Researcher: The target is the CRP-like protein Clp from Pseudomonadota.

Target sequence: MHALHMLAGATLATIAAAAASARIEQLPRDARIFAQGSLARRACAVVTGSVRIVQTGCDGGQIICCFAARGESFGIAAMFNDARHSGDAIAVQPCTIASWSKAQLLDLIEASPRIAINLIGSVGHCLVESHNRVRELATQRCEQRIAHTLLRLAGQAGRDAAGHRAITIPLRRRDVAETAGTTLHTASRALAAWEKCGLLATCEQQLLIHDMPALVRIAHGDAA

Starting minibinder: HETLEEFIEKIIDLIHYGPDHYSDPEEFKEELFELVEEYRKDNGKSLREVIREVLENLFKYFFN

Predicted starting complex, target first:
Amino acid sequence: MHALHMLAGATLATIAAAAASARIEQLPRDARIFAQGSLARRACAVVTGSVRIVQTGCDGGQIICCFAARGESFGIAAMFNDARHSGDAIAVQPCTIASWSKAQLLDLIEASPRIAINLIGSVGHCLVESHNRVRELATQRCEQRIAHTLLRLAGQAGRDAAGHRAITIPLRRRDVAETAGTTLHTASRALAAWEKCGLLATCEQQLLIHDMPALVRIAHGDAA
Amino acid sequence: HETLEEFIEKIIDLIHYGPDHYSDPEEFKEELFELVEEYRKDNGKSLREVIREVLENLFKYFFN
Repeated sequence: MHALHMLAGATLATIAAAAASARIEQLPRDARIFAQGSLARRACAVVTGSVRIVQTGCDGGQIICCFAARGESFGIAAMFNDARHSGDAIAVQPCTIASWSKAQLLDLIEASPRIAINLIGSVGHCLVESHNRVRELATQRCEQRIAHTLLRLAGQAGRDAAGHRAITIPLRRRDVAETAGTTLHTASRALAAWEKCGLLATCEQQLLIHDMPALVRIAHGDAA
Repeated sequence: HETLEEFIEKIIDLIHYGPDHYSDPEEFKEELFELVEEYRKDNGKSLREVIREVLENLFKYFFN
């Protein structure tokens, strides 16, 4: 509970109130937290684990809209707009999810305005990221988009260790492809090439970035 | 009095051009808090009402 971003800087009393009112669910890998098209009735936060938000188009094609890492919130804007979820929320690994109704969340906000500030920040950054990704799809080559995807995940859920940056969300190559808006074959070839030249390494869905400057150059379109 | 439209534009400007939420989260939150409190007090609104307005209008701004 205290590690939730929405509770950052909150008092122990506020953290206790949030925990007391939360619905807590423990879900295995690949379990669905909510379905695309269902009514958004609750705001969610990742207590442990990670979540991917997946949108399926009318042609059956899937994209990953975003990930929610440990501590992050999801489903907030849709709930406040009484809207339907635009994607499935799927557990990437075994996870614990906390959720609140709109009334419960508003009561917490009334008791502690800092929660509202944290949530507005989270929603705002998600919307800006979504806008940036639309621009990337319109203007950039697949390798650039894959590099941007890895850089964003490293910023969102990265951990520095011994000269490397590890992405803490377990990623399949398919997850990279669906996030970057490309095919599994294209993403796999790019990742394999970068692994061969030592830019990154993969180990059972954990991605380690050894050469961040090189990845940044690829994202900017610098082939040289 | 500051209008809702003027206030939402300030929030959006902060998100785009202000401190980064991931790299400077506390500075971002402090600036956001100041904007919210100024608007709320200037308009005699409850925090509950202001937060609802922000969350509803951020979505509309990006997808209107």

Modeller: Every effect described here rests on a prediction, with structures and outcomes alike computed rather than measured.

Researcher: How does L32Y/L55Q alter the binder's interaction with the target?

Modeller: The predicted interaction is greatly diminished, so the starting design stays. Binder L32, in helix 2, rests against target I117 and I120, while L55, in helix 3, meets target F80, I120 and V123. The variant cannot be placed reliably, so its contacts are unknown. Polar groups may suit this greasy surface poorly.

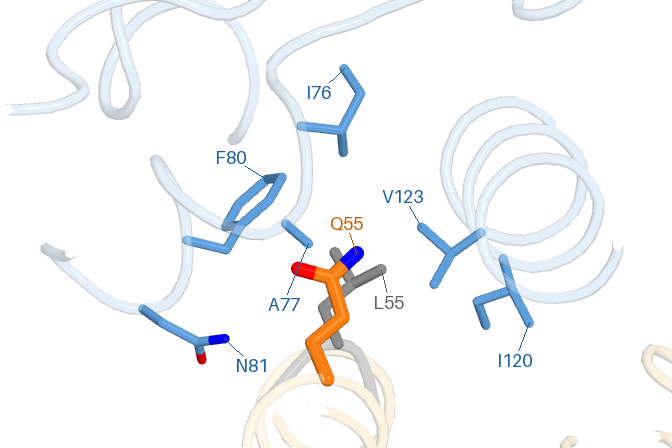
L55Q is shown with the old side chain gray, the new one orange, and target residues including F80, I120 and V123 blue. The close-ups each come from a single predicted structure, whose polar contacts are dashed; the discussion ignores those that don't recur across predictions.

Researcher: Would the I51A variant bind less well than the starting design?

Modeller: No, it is predicted to bind far better, and becomes the best design so far. In helix 3, isoleucine touches target I109, A116 and I120, whereas alanine reaches only I109. Binder H16 loses target V128, but binder Y22 gains a hydrogen bond to target H125, and L58 meets target L127. The smaller side chain may let the helix settle more comfortably.

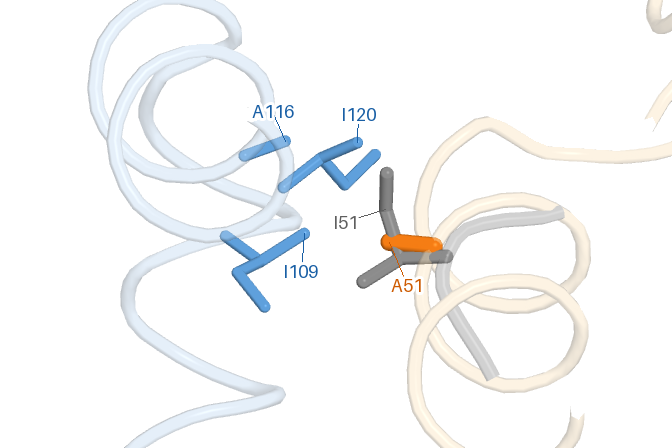
I51A is shown beside target I109, A116 and I120.

Researcher: Should P19D/L47M go into affinity maturation?

Modeller: Yes, the pair boosts predicted binding and is kept. In helix 1, D19 reaches target V128 where proline had no lasting contact, although it lies near the target's similarly charged E129. In helix 3, M47 meets target P113 and A116, as leucine did. Binder R48 gains a backbone hydrogen bond with target E110, while Y22 loses its bond to target H125. Neither edit can take sole credit.

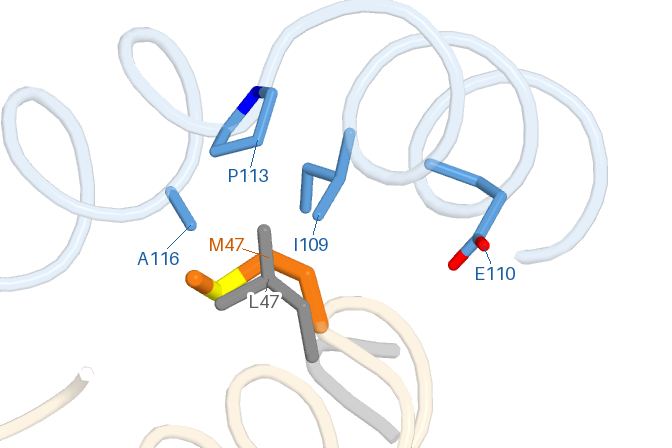
L47M is shown with target I109, E110, P113 and A116.

Researcher: Is S46R/M47L/V54L good or bad for binding?

Modeller: Very bad, by prediction, so it is dropped. Binder loop residue S46 only grazes target E110, and arginine makes a salt bridge there. L47 keeps target P113 and A116, and L54 keeps target I120. However, binder L58 loses target V123 and L127, perhaps because the edits shift helix 3.

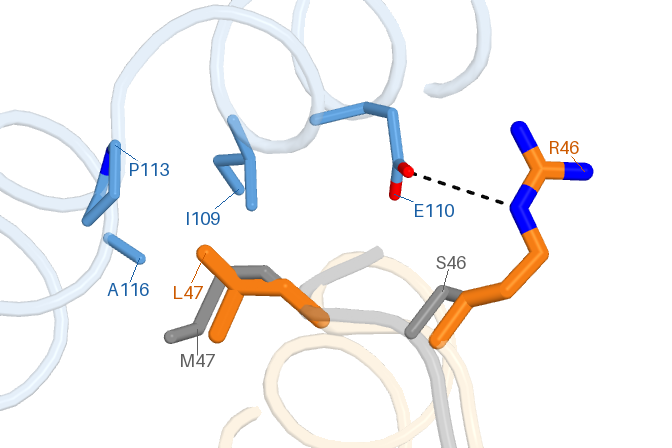
M47L and S46R are shown near target E110, P113 and A116.

Researcher: What does K29Q/R52Q/F63M do to the interaction?

Modeller: It diminishes the modelled interaction and is not kept. Binder K29 lies against target I117 and hydrogen-bonds to N118, but glutamine only brushes them. M63 loses phenylalanine's contact with target H131. Q52 still meets target L106 and removes a positive charge near target K102, a relief that the losses may outweigh.

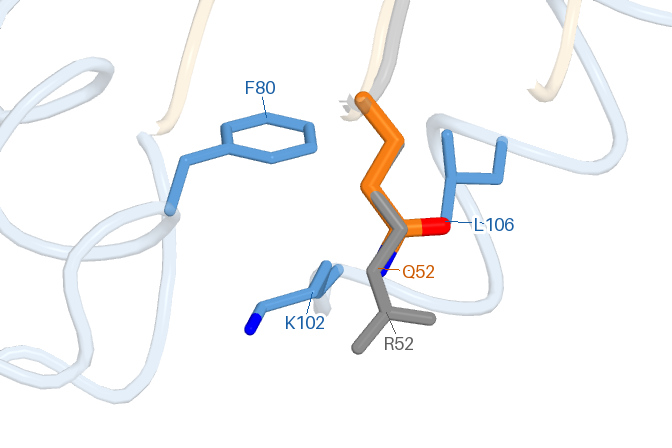
R52Q is shown with target F80, K102 and L106.

Researcher: Would E30I/A51V bind less well than the best design so far?

Modeller: Yes, it is expected to bind less well, so both edits are left out. Binder position 30 has no stable target contact either way. V51 adds target A116 to alanine's I109 contact, while binder L55 loses target I120. That fits the idea that bulk at 51 disturbs nearby packing.

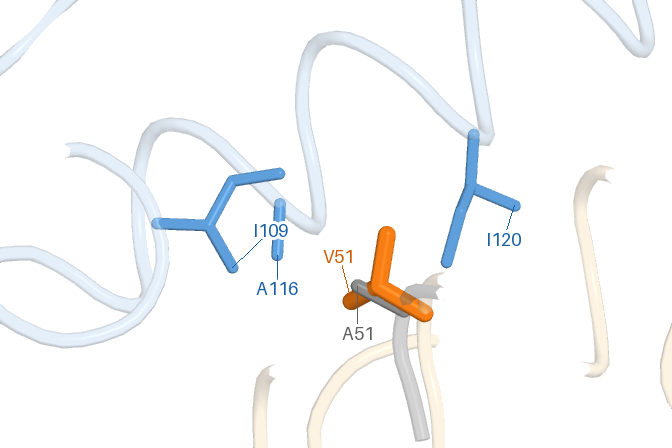
A51V is shown beside target I109, A116 and I120.

Researcher: Should A51M/E56R be carried forward?

Modeller: No, it severely undermines predicted binding. M51 reaches beyond target I109 to F80, A116, L119 and I120. Binder E56 rested on target F80, whereas arginine hydrogen-bonds to that residue's backbone and forms a salt bridge with target D82, but also approaches the positive K102. Binder R48 loses its bond with target E110, and L58 loses target V123. Crowding or repulsion could be responsible.

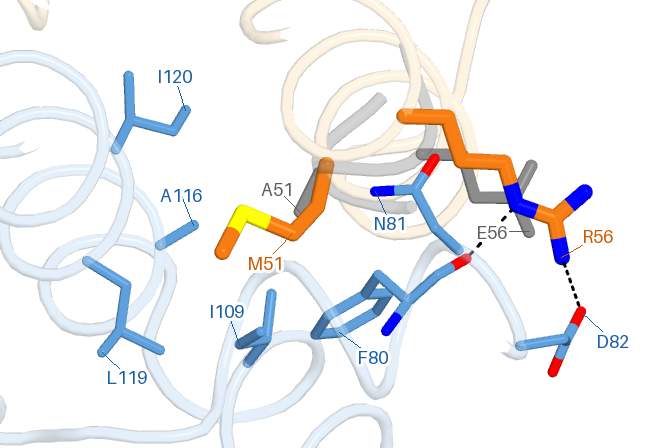
A51M and E56R are shown with target residues including F80, D82, I109 and I120.

Researcher: Good or bad for binding: S23I/E56K/F59I?

Modeller: Good in the predictions, making this the best design so far. K56 keeps target F80 and adds a backbone hydrogen bond with N81. I59 keeps target L127 and adds A77, suggesting a better hydrophobic fit. Loop position 23 has no steady contact before or after. Binder L55 also gains target L119, and R52 no longer lies close to target K102. The edits' separate contributions are unknown.

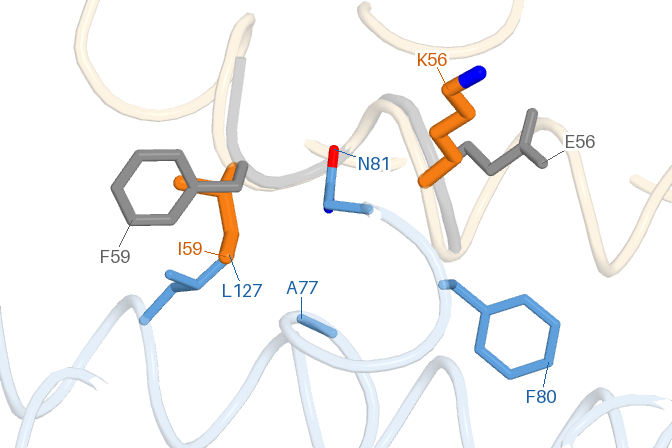
E56K and F59I are shown with target A77, F80, N81 and L127.

Researcher: How does K29R/L58R/F63M change the interaction?

Modeller: The computed interaction is much weaker, and the variant is discarded. R29 gives up target I117 and N118 and sits near the target's positive R114. R58 keeps target V123 but trades L127 for A77, bringing a charge onto a nonpolar surface. M63 loses target L127 too. Any of these could hurt.

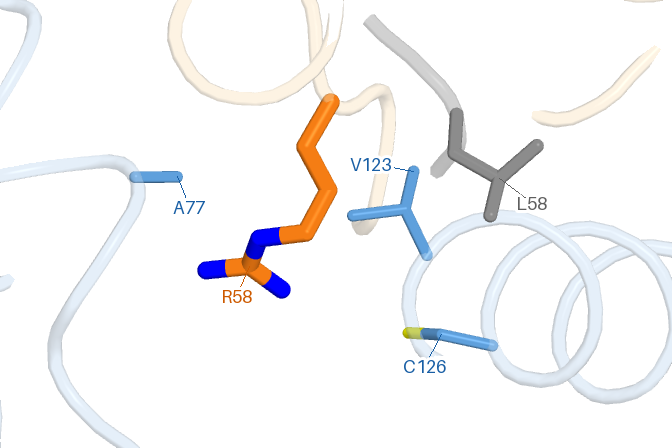
L58R is shown near target A77, V123 and C126, with the old binder laid onto the new pose.

Researcher: Would G18Q/L35V/R48K bind less well than the best design so far?

Modeller: No, about as well by prediction, and the design stays unchanged. Binder positions 18 and 35 make no consistent target contact in either form. K48 packs less against target D107 but preserves that salt bridge and the backbone bond with E110, so lysine appears to be a workable substitute.

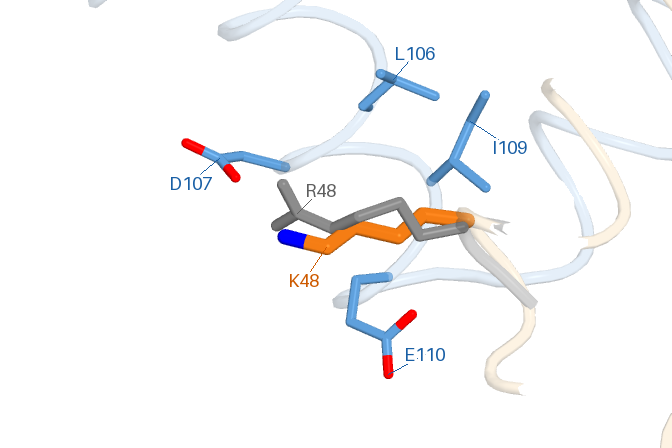
R48K is shown with target L106, D107 and E110.

Researcher: Does I15T/V36M belong in affinity maturation?

Modeller: No, it is expected to undermine binding. T15 touches target G124 as isoleucine did, and M36 adds target I120 to valine's I117 contact. Elsewhere, binder M47 loses target A116, and R48 loses its backbone bond with target E110. The longer methionine may nudge helix 3, though threonine's polarity could also matter.

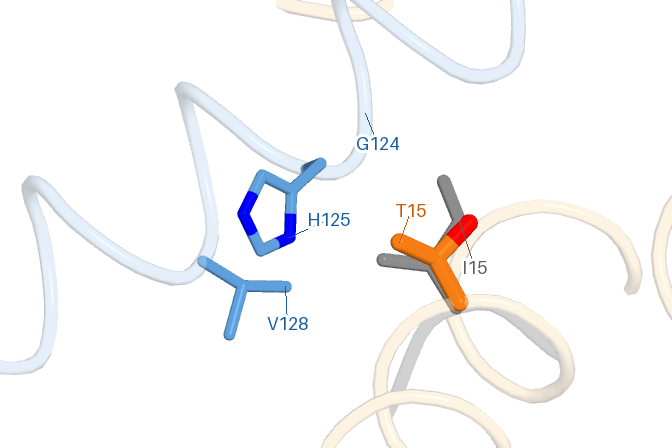
I15T is shown near target G124, H125 and V128.

Researcher: Is I15N/L32K/R48Q good or bad for binding?

Modeller: Very bad, as modelled, so it is set aside. K32 leaves target I117 and I120 for G121, and binder K29 loses target I117 and N118. Q48 hydrogen-bonds to target E110 and the L106 backbone but forfeits the D107 salt bridge. N15 extends from target G124 to H125 and V128, apparently too little to offset the lost hydrophobic packing and charge pairing.

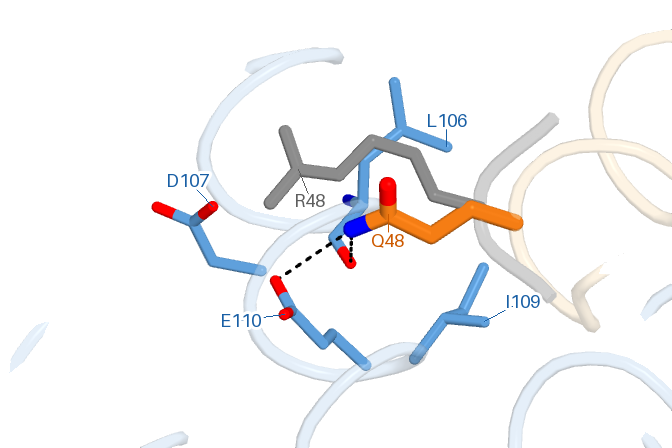
R48Q is shown with target L106, D107 and E110.

Researcher: How is the interaction affected by L55F/F63N?

Modeller: It is predicted to weaken, so neither edit stays. F55 retains leucine's contacts with target I76, F80, L119 and I120, adding I109, V123 and a backbone bond with N81. However, N63 loses target L127, and binder I59 loses target A77. The cost could come from crowding at 55 or from removing the ring at 63.

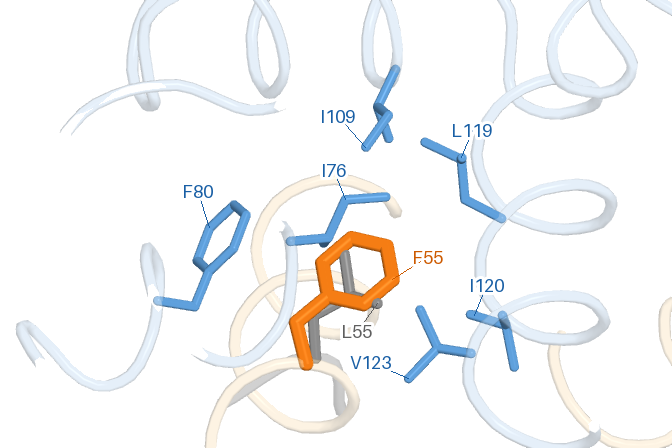
L55F is shown among target I76, F80, I109, L119, I120 and V123.

Researcher: Would L58W bind less well than the best design so far?

Modeller: Yes, predicted binding falls, and leucine stays. Tryptophan keeps target V123 and L127 and adds G124, but binder D19 loses target V128, and R48 loses its backbone bond with target E110. The large ring seems to shift how the binder sits.

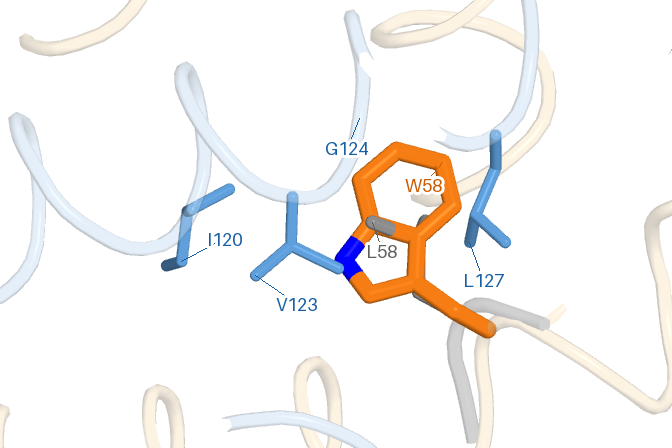
L58W is shown beside target V123, G124 and L127.

Researcher: Should D19S go forward?

Modeller: It is optional, since computed binding seems unaffected, and the design keeps D19. Serine also touches target V128 and removes the negative charge near target E129. That suggests the contact does not need aspartate and any repulsion costs little.

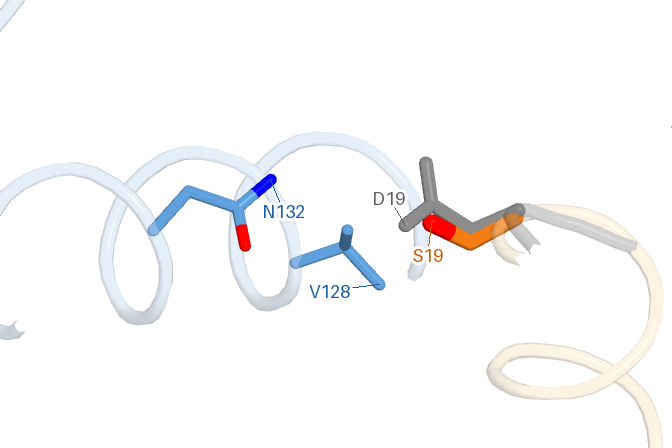
D19S is shown with target V128 and N132.

Researcher: Good or bad for binding: L32V/V54I?

Modeller: Bad, according to the prediction, so it is not adopted. V32 still meets target I117 and I120, and I54 still meets I120. Yet binder V36 loses target I117, and M47 loses target A116. Side-chain shape probably matters here as well as hydrophobicity.

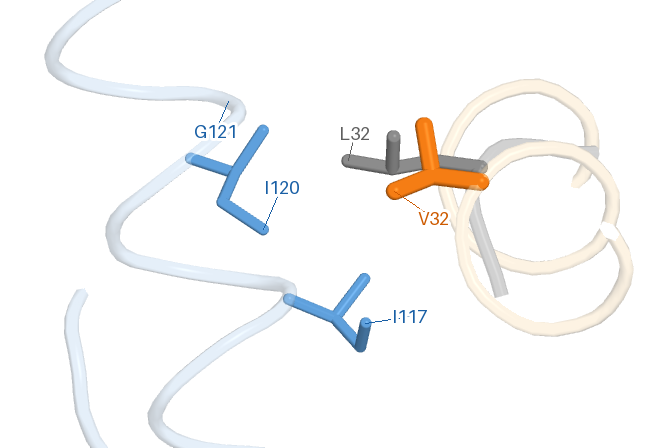
L32V is shown near target I117, I120 and G121.

Researcher: Which design is best overall?

Modeller: The one carrying P19D/S23I/L47M/I51A/E56K/F59I, which is predicted to bind far better than the start, with a confidently modelled interface.

Its sequence: HETLEEFIEKIIDLIHYGDDHYIDPEEFKEELFELVEEYRKDNGKSMREVAREVLKNLIKYFFN

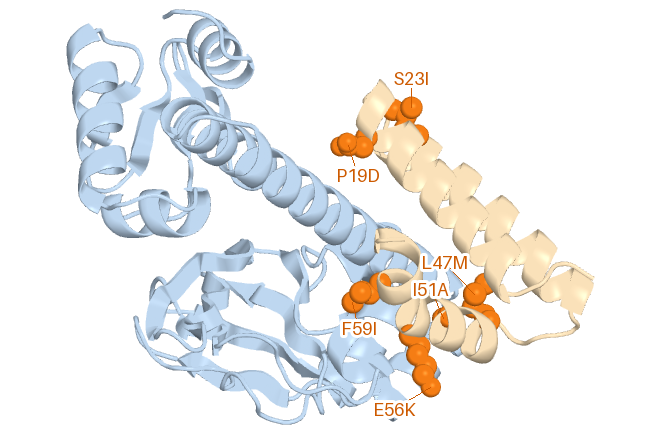
The final complex is shown with the target pale blue, the binder pale orange, and side chains that differ from the start as orange spheres.

Researcher: What does this target want from a binder?

Modeller: The predictions favor hydrophobic side chains of closely matched size. Binder L32, F33 and V36 cover target I117, while L32, V54 and L55 gather around target I120. Binder M47 meets target P113 and A116, and binder L58, I59, F62 and F63 surround target L127. The clearest preferences, from single edits, are alanine over isoleucine at 51 and leucine over tryptophan at 58.

Around that core, with less certainty because the edits came in groups, they favor binder K29 beside target N118, arginine or lysine at 48 opposite target D107, and K56 beside target F80 and N81. Binder position 19 accepts aspartate or serine. They argue against bulk at 51 or 58, polar or charged replacements at 32, 55 or 58, and giving up F63. Extra contacts at one position often accompany weaker predicted binding when packing elsewhere is lost.